The starting design is a 70-residue helical minibinder set against the beta subunit of a bacterial aromatic-ring-hydroxylating dioxygenase. All structures and binding outcomes here are computer predictions, not measurements.

Target sequence: MNLVHAKNDIYLDLQKHLFQEARILSAERYDDWLNTILSDDIYYCMDMPQRRFREDKSGQRAPTKTPIFKDDMESLKVRVGRYSTGFVWAENPMNASRHIISNVEVFETDEKDQFKVYSIVELHRSRLDSDRKRFTVGREDTWIKSAEGYKLLTRSMTLDDSVVLDSNMNFFL

Starting binder: GYSSEYLDEEEMYQIAKDIIIEMLENGATIEEIDEVIAKFMKDHGFDEDDIYILDQAWSEAYNLYRELRR

In silico complex, binder last:
């Protein structure tokens, strides 16, 4: 695949957008994320990881379970609505979240107004006093330039740690 | 049985999915649905560490619900 780096001004603009998004998500400002960062045509996905599989001599290994994310704008709005209600059995403590964005690369695509953006996010989360989670996630994005600036059009995410999937996933990456 | 009748994770997932679909079809709000499911899970010995079951049930139920409306 022949990847062409975007011009430096485009790279800097998209990096600024990624850092702004990270601040918004870490602050749990999900309505702002939906309304200002995402394209109305967003596709936001993450498959269930399969890292626990070893050689399977039976040949009848079950396929991947429901993806962690497989969302368009309508389903993301439902998911944000669920997060806004909180957990009725949790005493509704605020989560402490920090998104660290790194390894940003920006490439041109065949569409002059669309750019391929790779990044790695490391998310640290804790509930009030004891439960700490760390996630390292590779992101492959398409961002589209519009009159209002850049919007996220697609995000495909790869999660590196399967142990995390046994816990609360009420966050975005 | 008693108030803590045993359900495994797959049974809880299937029940939650069915409740979510039915309540969506009846016009229930997200808050109303989550209150019902959270109570049902707690009554069967599930807690906040099991929320991923609810997340998966919601994801599948909502996709099925909107496909049925097409």
């Amino acid at each position: 695949m022949n990847l062409v780096h975007a011009k430096n001004d485009i790279y800097l603009d998209l990096q600024k957008h990624l850092f702004q998004e990270a601040r918004i998500l870490s602050a749990e400002r999900y309505d702002d994320w939906l309304n200002t960062i995402l394209s109305d045509d967003i596709y936001y996905c993450m498959d269930m990881p399969q890292r626990r599989f070893r050689e399977d001599k039976s040949g009848q290994r079950a396929p991947t379970k429901t993806p962690i994310f497989k969302d368009d704008m309508e389903s993301l709005k439902v998911r944000v609505g669920r997060y806004s209600t909180g957990f009725v059995w949790a005493e509704n403590p605020m989560n402490a979240s920090r998104h660290i964005i790194s390894n940003v690369e920006v490439f041109e695509t065949d569409e002059k107004d669309q750019f391929k953006v790779y990044s790695i996010v490391e998310l640290h989360r804790s509930r009030l006093d004891s439960d700490r989670k760390r996630f390292t996630v590779g992101r492959e994005d398409t961002w589209i330039k519009s009159a209002e600036g850049y919007k996220l059009l697609t995000r495909s995410m790869t999660l590196d740690d399967s142990v995390v999937l046994d816990s609360n996933m009420n966050f975005f990456l | 049985g008693y108030s803590s009748e045993y359900l495994d994770e797959e049974e809880m997932y299937q029940i939650a999915k069915d409740i979510i679909i039915e309540m969506l079809e009846n016009g229930a709000t997200i808050e109303e649905i989550d209150e019902v499911i959270a109570k049902f899970m707690k009554d069967h010995g599930f807690d906040e560490d099991d929320i991923y079951i609810l997340d998966q049930a919601w994801s599948e139920a909502y996709n099925l619900y909107r496909e049925l409306r097409r």

The binder sits on its second and third helices. Its Ala38, Met41, Lys42, Glu48 and Ile51 gather around Trp89 in a target loop, and Glu48 also forms a salt bridge with target Arg127. Along a target helix, binder Asp55 pairs with Arg82, binder Trp58 lies on Val78 and Arg82, and binder Tyr62 covers Glu74, Ser75 and Val78. Each new design is made from, and compared with, the best so far, called the incumbent.

## Design 1: L64A

Binder Leu64, in helix 3, has no lasting contact with the target. L64A has essentially no effect on predicted binding. Alanine makes no steady contact either, so the interface probably has little use for this side chain. The starting design remains the incumbent.

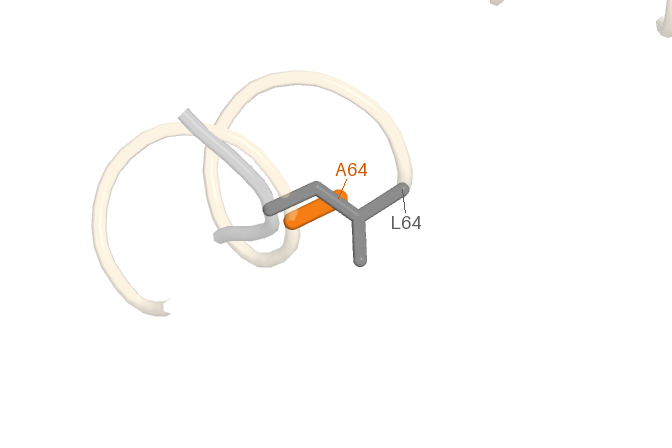
L64A, with the old side chain gray and the new one orange; target residues, blue in close-ups, are too distant to appear. In every panel, a dashed line is a polar contact in that particular model; a bond that most other predictions lack is treated as absent in the text.

## Design 2: A38I, I51S, L54Q

Binder Ala38 and Ile51 rest on target Trp89, Ile51 also meets target Asn168, and Leu54 grazes target Arg82. The variant's predicted grip on the target tightens.

Ile38 reaches target Val88 as well as Trp89, Ser51 stays against Trp89, and Gln54 hydrogen-bonds to it. Fuller packing and a polar partner plausibly suit this tryptophan, though no replacement can take the credit alone. All three enter the incumbent.

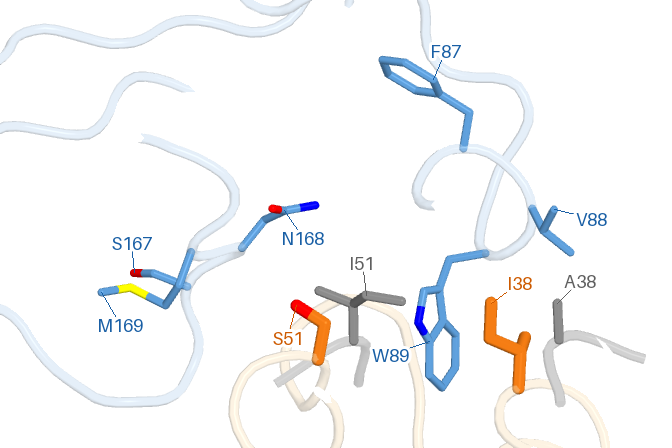
I51S and A38I beside target Val88, Trp89 and Asn168.

## Design 3: L7E, K42W, E48W, Y62R

Binder Leu7 brushes target Arg61. Lys42 and Glu48 flank target Trp89, Glu48 pairs with target Arg127, and Tyr62 lies along the target helix. This set is instructive because it severely impairs predicted binding.

No reliable placement emerges, so new contacts are unknown. Losing a salt bridge and the ring at position 62 could both contribute. The incumbent stays.

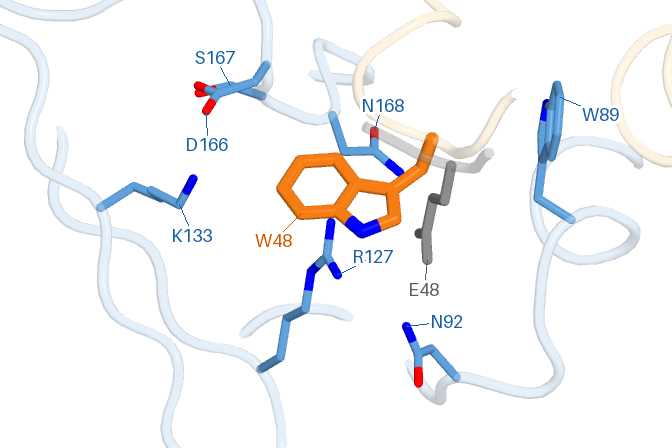
E48W laid onto the earlier pose, near target Trp89 and Arg127.

## Design 4: K42Y, F46Q, E48R

Binder Phe46 leans on target Arg61, while Lys42 and Glu48 hold target Trp89, with Glu48 bridging to target Arg127. The modelled complex binds less tightly than the incumbent and is set aside.

Tyr42 and Arg48 only skim Trp89, and Gln46 finds no steady partner. Reversing the charge at position 48 removes the pairing with Arg127, which is probably part of the cost.

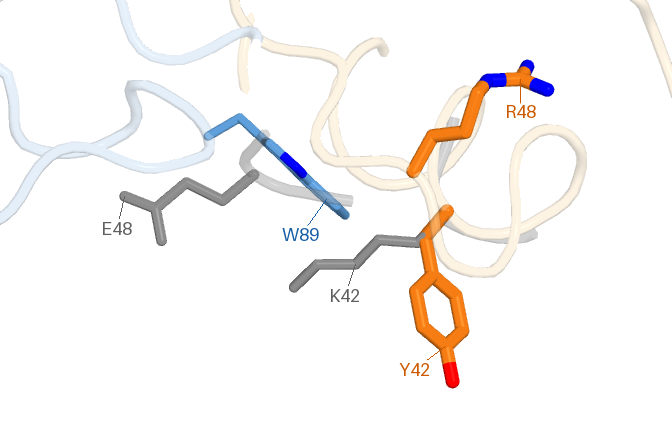
E48R and K42Y by target Trp89, with the old binder laid onto the new pose.

## Design 5: D8E, E9L, S51F, Q54G

Binder Asp8 and Glu9 contact target Arg61, Glu9 through a salt bridge, while Ser51 and Gln54 engage target Trp89. Together the replacements weaken predicted binding, and none is kept.

The variant's position on the target is uncertain. Leucine cannot form the salt bridge, and glycine lacks a hydrogen-bonding side chain and tends to destabilize helices, so several causes are plausible.

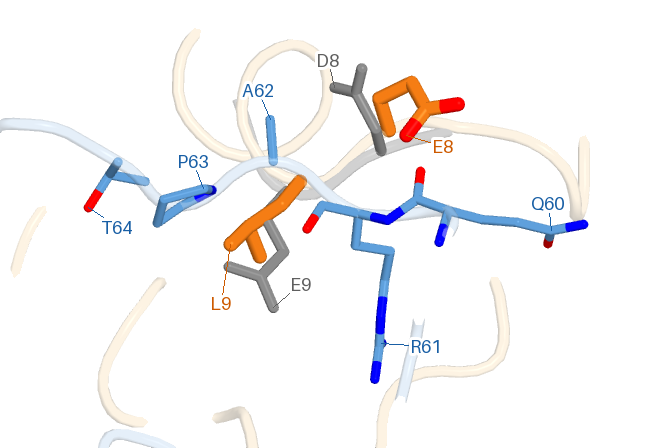
E9L and D8E laid onto the earlier pose, beside target Arg61, Ala62 and Pro63.

## Design 6: D55E

Binder Asp55, in helix 3, forms a salt bridge with target Arg82. The computed grip of the D55E variant tightens.

Glu55 keeps that bridge, adds another to target Arg79, hydrogen-bonds to target Tyr83 and nestles against the target's Phe69 and Tyr83. Glutamate carries the same charge one methylene farther out, and that reach apparently lets it engage both arginines. D55E joins the incumbent.

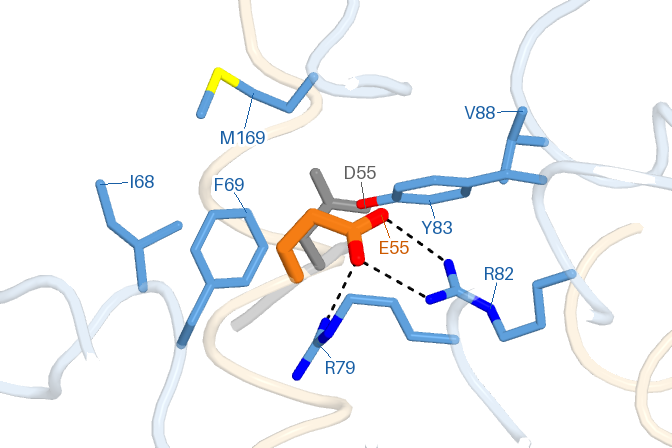
D55E among target Phe69, Arg79, Arg82 and Tyr83.

## Design 7: E10H, S51I, Y52F

Binder Glu10 scarcely reaches target Thr64. Ser51 touches target Trp89 and hydrogen-bonds to the backbone of target Met169, and Tyr52 rests on target Met48 and Leu165. The combination is worth a look, because it sharply impairs modelled binding.

It yields no dependable pose and is dropped. Restoring isoleucine removes serine's hydrogen-bonding hydroxyl, a possible cause that cannot be separated from the other replacements.

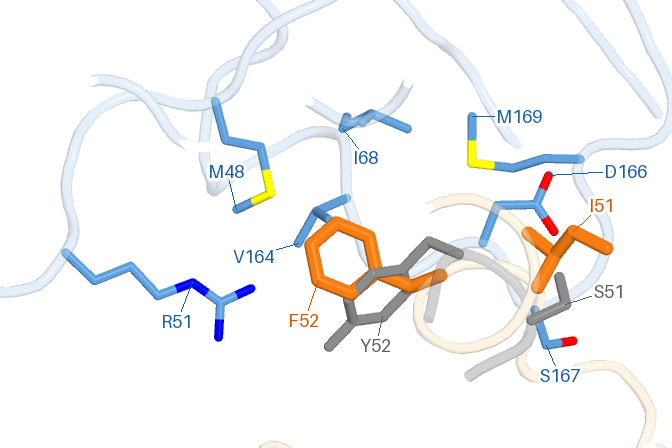
Y52F and S51I near target Met48, Ser167 and Met169.

## Design 8: E9G, E48I, E60S, Y62V

Binder Glu9 now only brushes the target. Glu48 and Glu60 pair with target Arg127 and Lys70 respectively, and Tyr62 covers the target helix. The complex is predicted to bind far less tightly than the incumbent, which stands.

Its arrangement is unresolved. Removing the acids and shrinking an aromatic ring to valine probably sacrifices both charge pairing and packing.

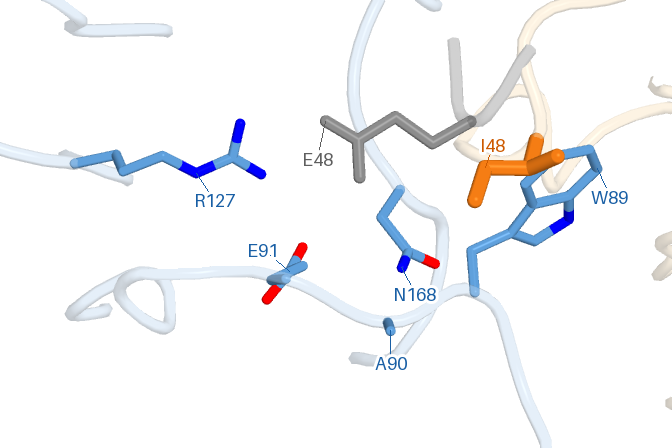
E48I laid onto the earlier pose, near target Trp89 and Arg127.

## Design 9: Q54W

Binder Gln54, in helix 3, hydrogen-bonds to target Trp89. Q54W greatly weakens predicted binding and is rejected.

Trp54 presses against Trp89 without the hydrogen bond, and binder Ile38 loses target Val88. New contacts appear elsewhere, such as binder Glu35 on target Phe87, but do not compensate. The position seems to need a polar partner for Trp89 more than added bulk.

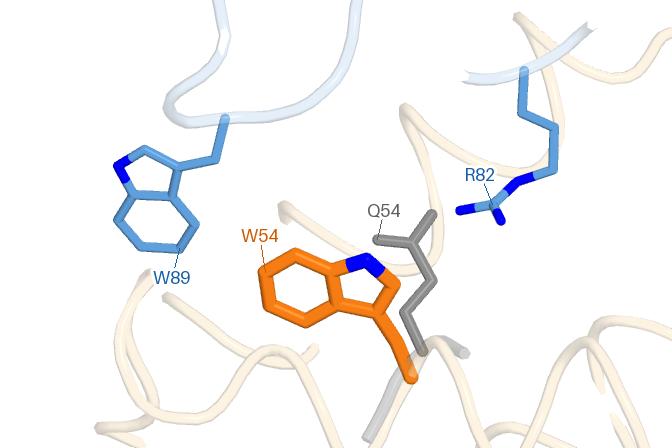
Q54W with target Arg82 and Trp89.

## Design 10: W58D

Binder Trp58, one helical turn farther along, lies against target Arg82. The predicted grip of the W58D variant loosens drastically, so tryptophan stays.

No trustworthy pose is available. An acid beside arginine may look attractive, but a broad indole ring can offer packing and cation–π attraction that short aspartate probably cannot replace.

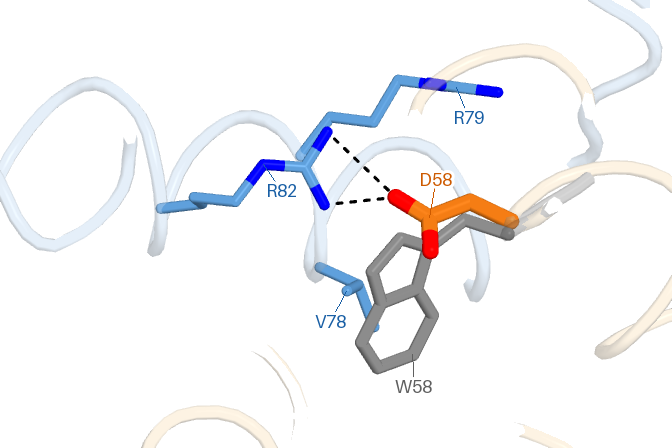
W58D beside target Val78, Arg79 and Arg82.

## Design 11: E55M

Binder Glu55 pairs with target Arg79 and Arg82 and hydrogen-bonds to target Tyr83. E55M deserves attention because it greatly impairs computed binding.

Met55 settles against target Ile68 and Met169, and those polar links disappear. Methionine has comparable length but no charge, which suggests that reach alone is insufficient. The incumbent keeps glutamate.

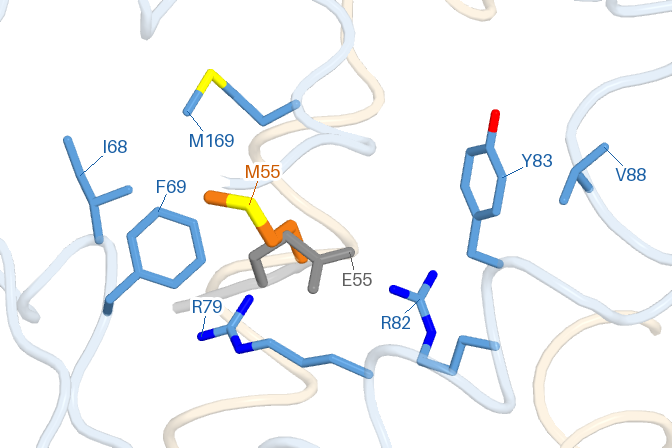
E55M among target Ile68, Arg79, Arg82, Tyr83 and Met169.

## Design 12: I30E, E31V, S59R

Binder Ile30 rests on target Arg82, Glu31 grazes target Phe87, and Ser59 hydrogen-bonds to the target's Arg79 and Ile68 backbone. The modelled complex binds far less tightly than the incumbent and is discarded.

Glu30 and Val31 both find packing, and Arg59 spreads over target Pro67, Phe69 and Lys70. However, binder Glu55 loses its bridge to Arg79, perhaps because a large cation now intrudes nearby.

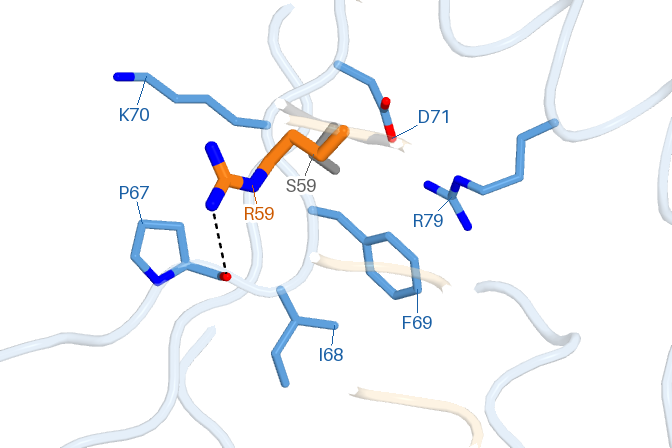
S59R beside target Pro67, Phe69, Lys70 and Arg79.

## Design 13: I30P, Q54F, S59N

Binder Ile30 touches target Arg82, Gln54 bonds to target Trp89, and Ser59 links target Ile68 and Arg79. These replacements weaken predicted binding and are not kept.

Asn59 preserves serine's hydrogen bonds, and Pro30 meets target Val78 and Arg82. Phe54 lies on Arg82 with no bond to Trp89, while binder Glu55 loses target Tyr83. Those losses may explain the decline.

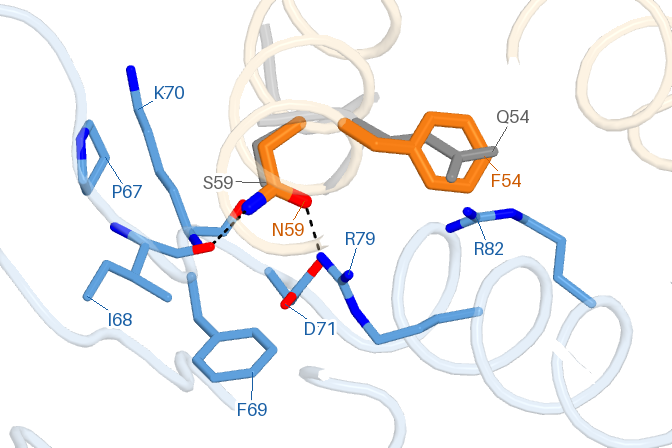
S59N and Q54F near target Ile68, Arg79 and Arg82.

## Design 14: D34E, F46Y, E60M, R66V

Binder Asp34 pairs with target Arg82, Glu60 with target Lys70, and Arg66 with target Asp72 and Glu74; Phe46 skims target Trp89. The set merits a look because it strongly impairs predicted binding.

No convincing placement is found. Neutral residues at 60 and 66 cannot form salt bridges, a likely but unisolated cause. The incumbent is unchanged.

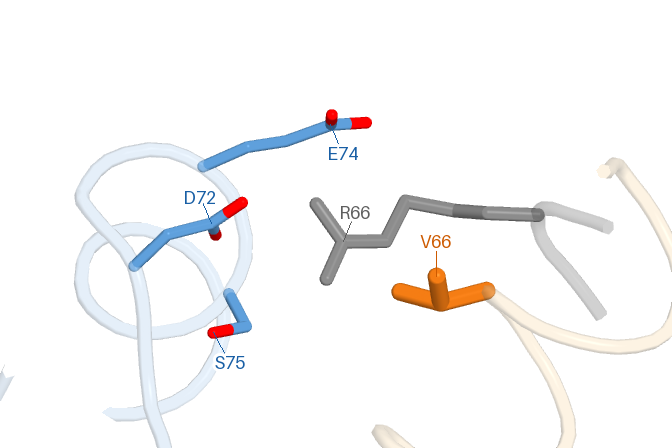
R66V laid onto the earlier pose, by target Asp72, Glu74 and Ser75.

## Design 15: D47G, Q56R, Y62F, N63H

Binder Asp47 and Asn63 lightly touch target Trp89 and Lys70 respectively. Gln56 meets the target's Met48, Ile68 and Thr66 backbone, and Tyr62 hydrogen-bonds to target Glu74. The variant's predicted grip tightens greatly.

Arg56 retains glutamine's contacts, reaches target Lys65 and gains a hydrogen bond to Thr66. His63 settles onto Lys70, Phe62 keeps the ring's packing without the hydrogen bond, and Gly47 remains peripheral. Broader contact with this stretch of the target may explain the gain, though individual contributions are unknown. All four enter the incumbent.

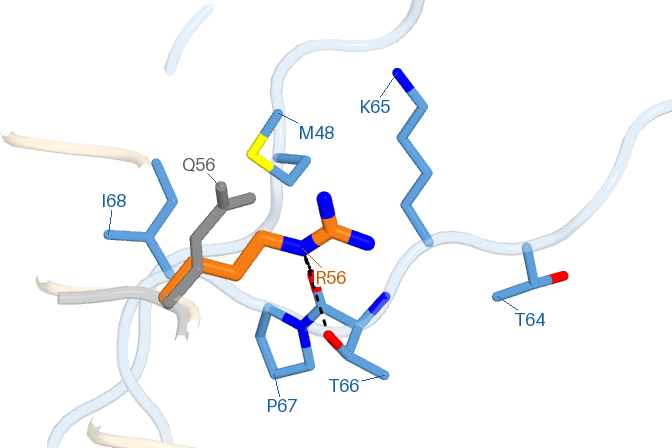
Q56R beside target Met48, Lys65, Thr66 and Ile68.

## Design 16: E48K, D49E, E55K

Binder Glu48 pairs with target Arg127, Asp49 touches target Asp166, and Glu55 bridges target Arg79 and Arg82. The complex is expected to bind far less tightly than the incumbent, which is retained.

Its pose is uncertain, but lysines facing arginines would presumably turn attraction into repulsion.

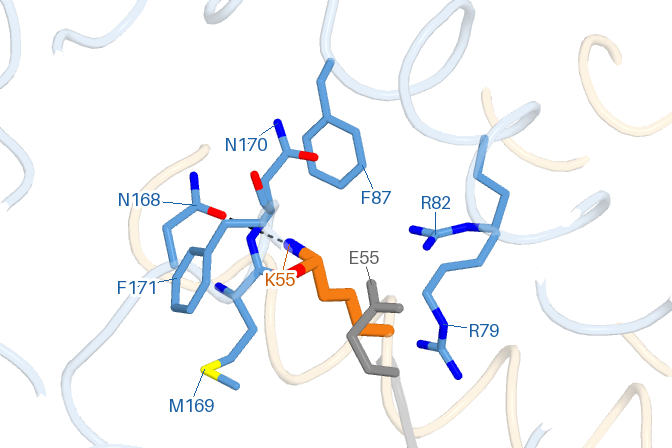
E55K near target Arg79 and Arg82.

## What the target asks of a binder

The best design carries A38I, D47G, I51S, L54Q, D55E, Q56R, Y62F and N63H, and is predicted to bind far better than the start.

Final binder: GYSSEYLDEEEMYQIAKDIIIEMLENGATIEEIDEVIIKFMKDHGFGEDDSYIQERAWSEAFHLYRELRR

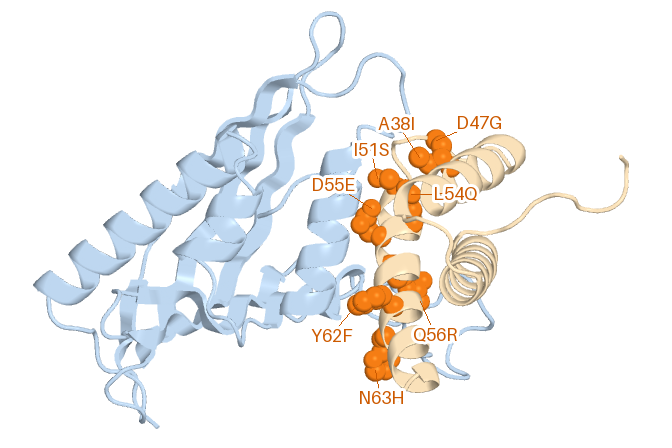
The final complex, with the target pale blue, the binder pale orange and side chains that differ from the start as orange spheres.

The predictions favor an interface carried mainly by the binder's third helix. Single replacements give the clearest evidence: position 55 wants an acid long enough to reach target Arg79, Arg82 and Tyr83, position 54 a hydrogen-bonding partner for target Trp89, and position 58 a broad ring against Arg82.

Evidence from grouped replacements is less direct. It favors isoleucine at 38 and serine at 51 around target Trp89, a small polar residue at 59, arginine at 56 near target Thr66, histidine at 63, and an aromatic ring at 62, whose hydroxyl appears dispensable. It also supports acids at 48 and 60, facing target Arg127 and Lys70, and arginine at 66, facing target Asp72 and Glu74.

The predictions disfavor neutralizing or reversing these charges, stripping the rings from 58 and 62, and placing bulky residues where 51, 54 and 59 make hydrogen bonds.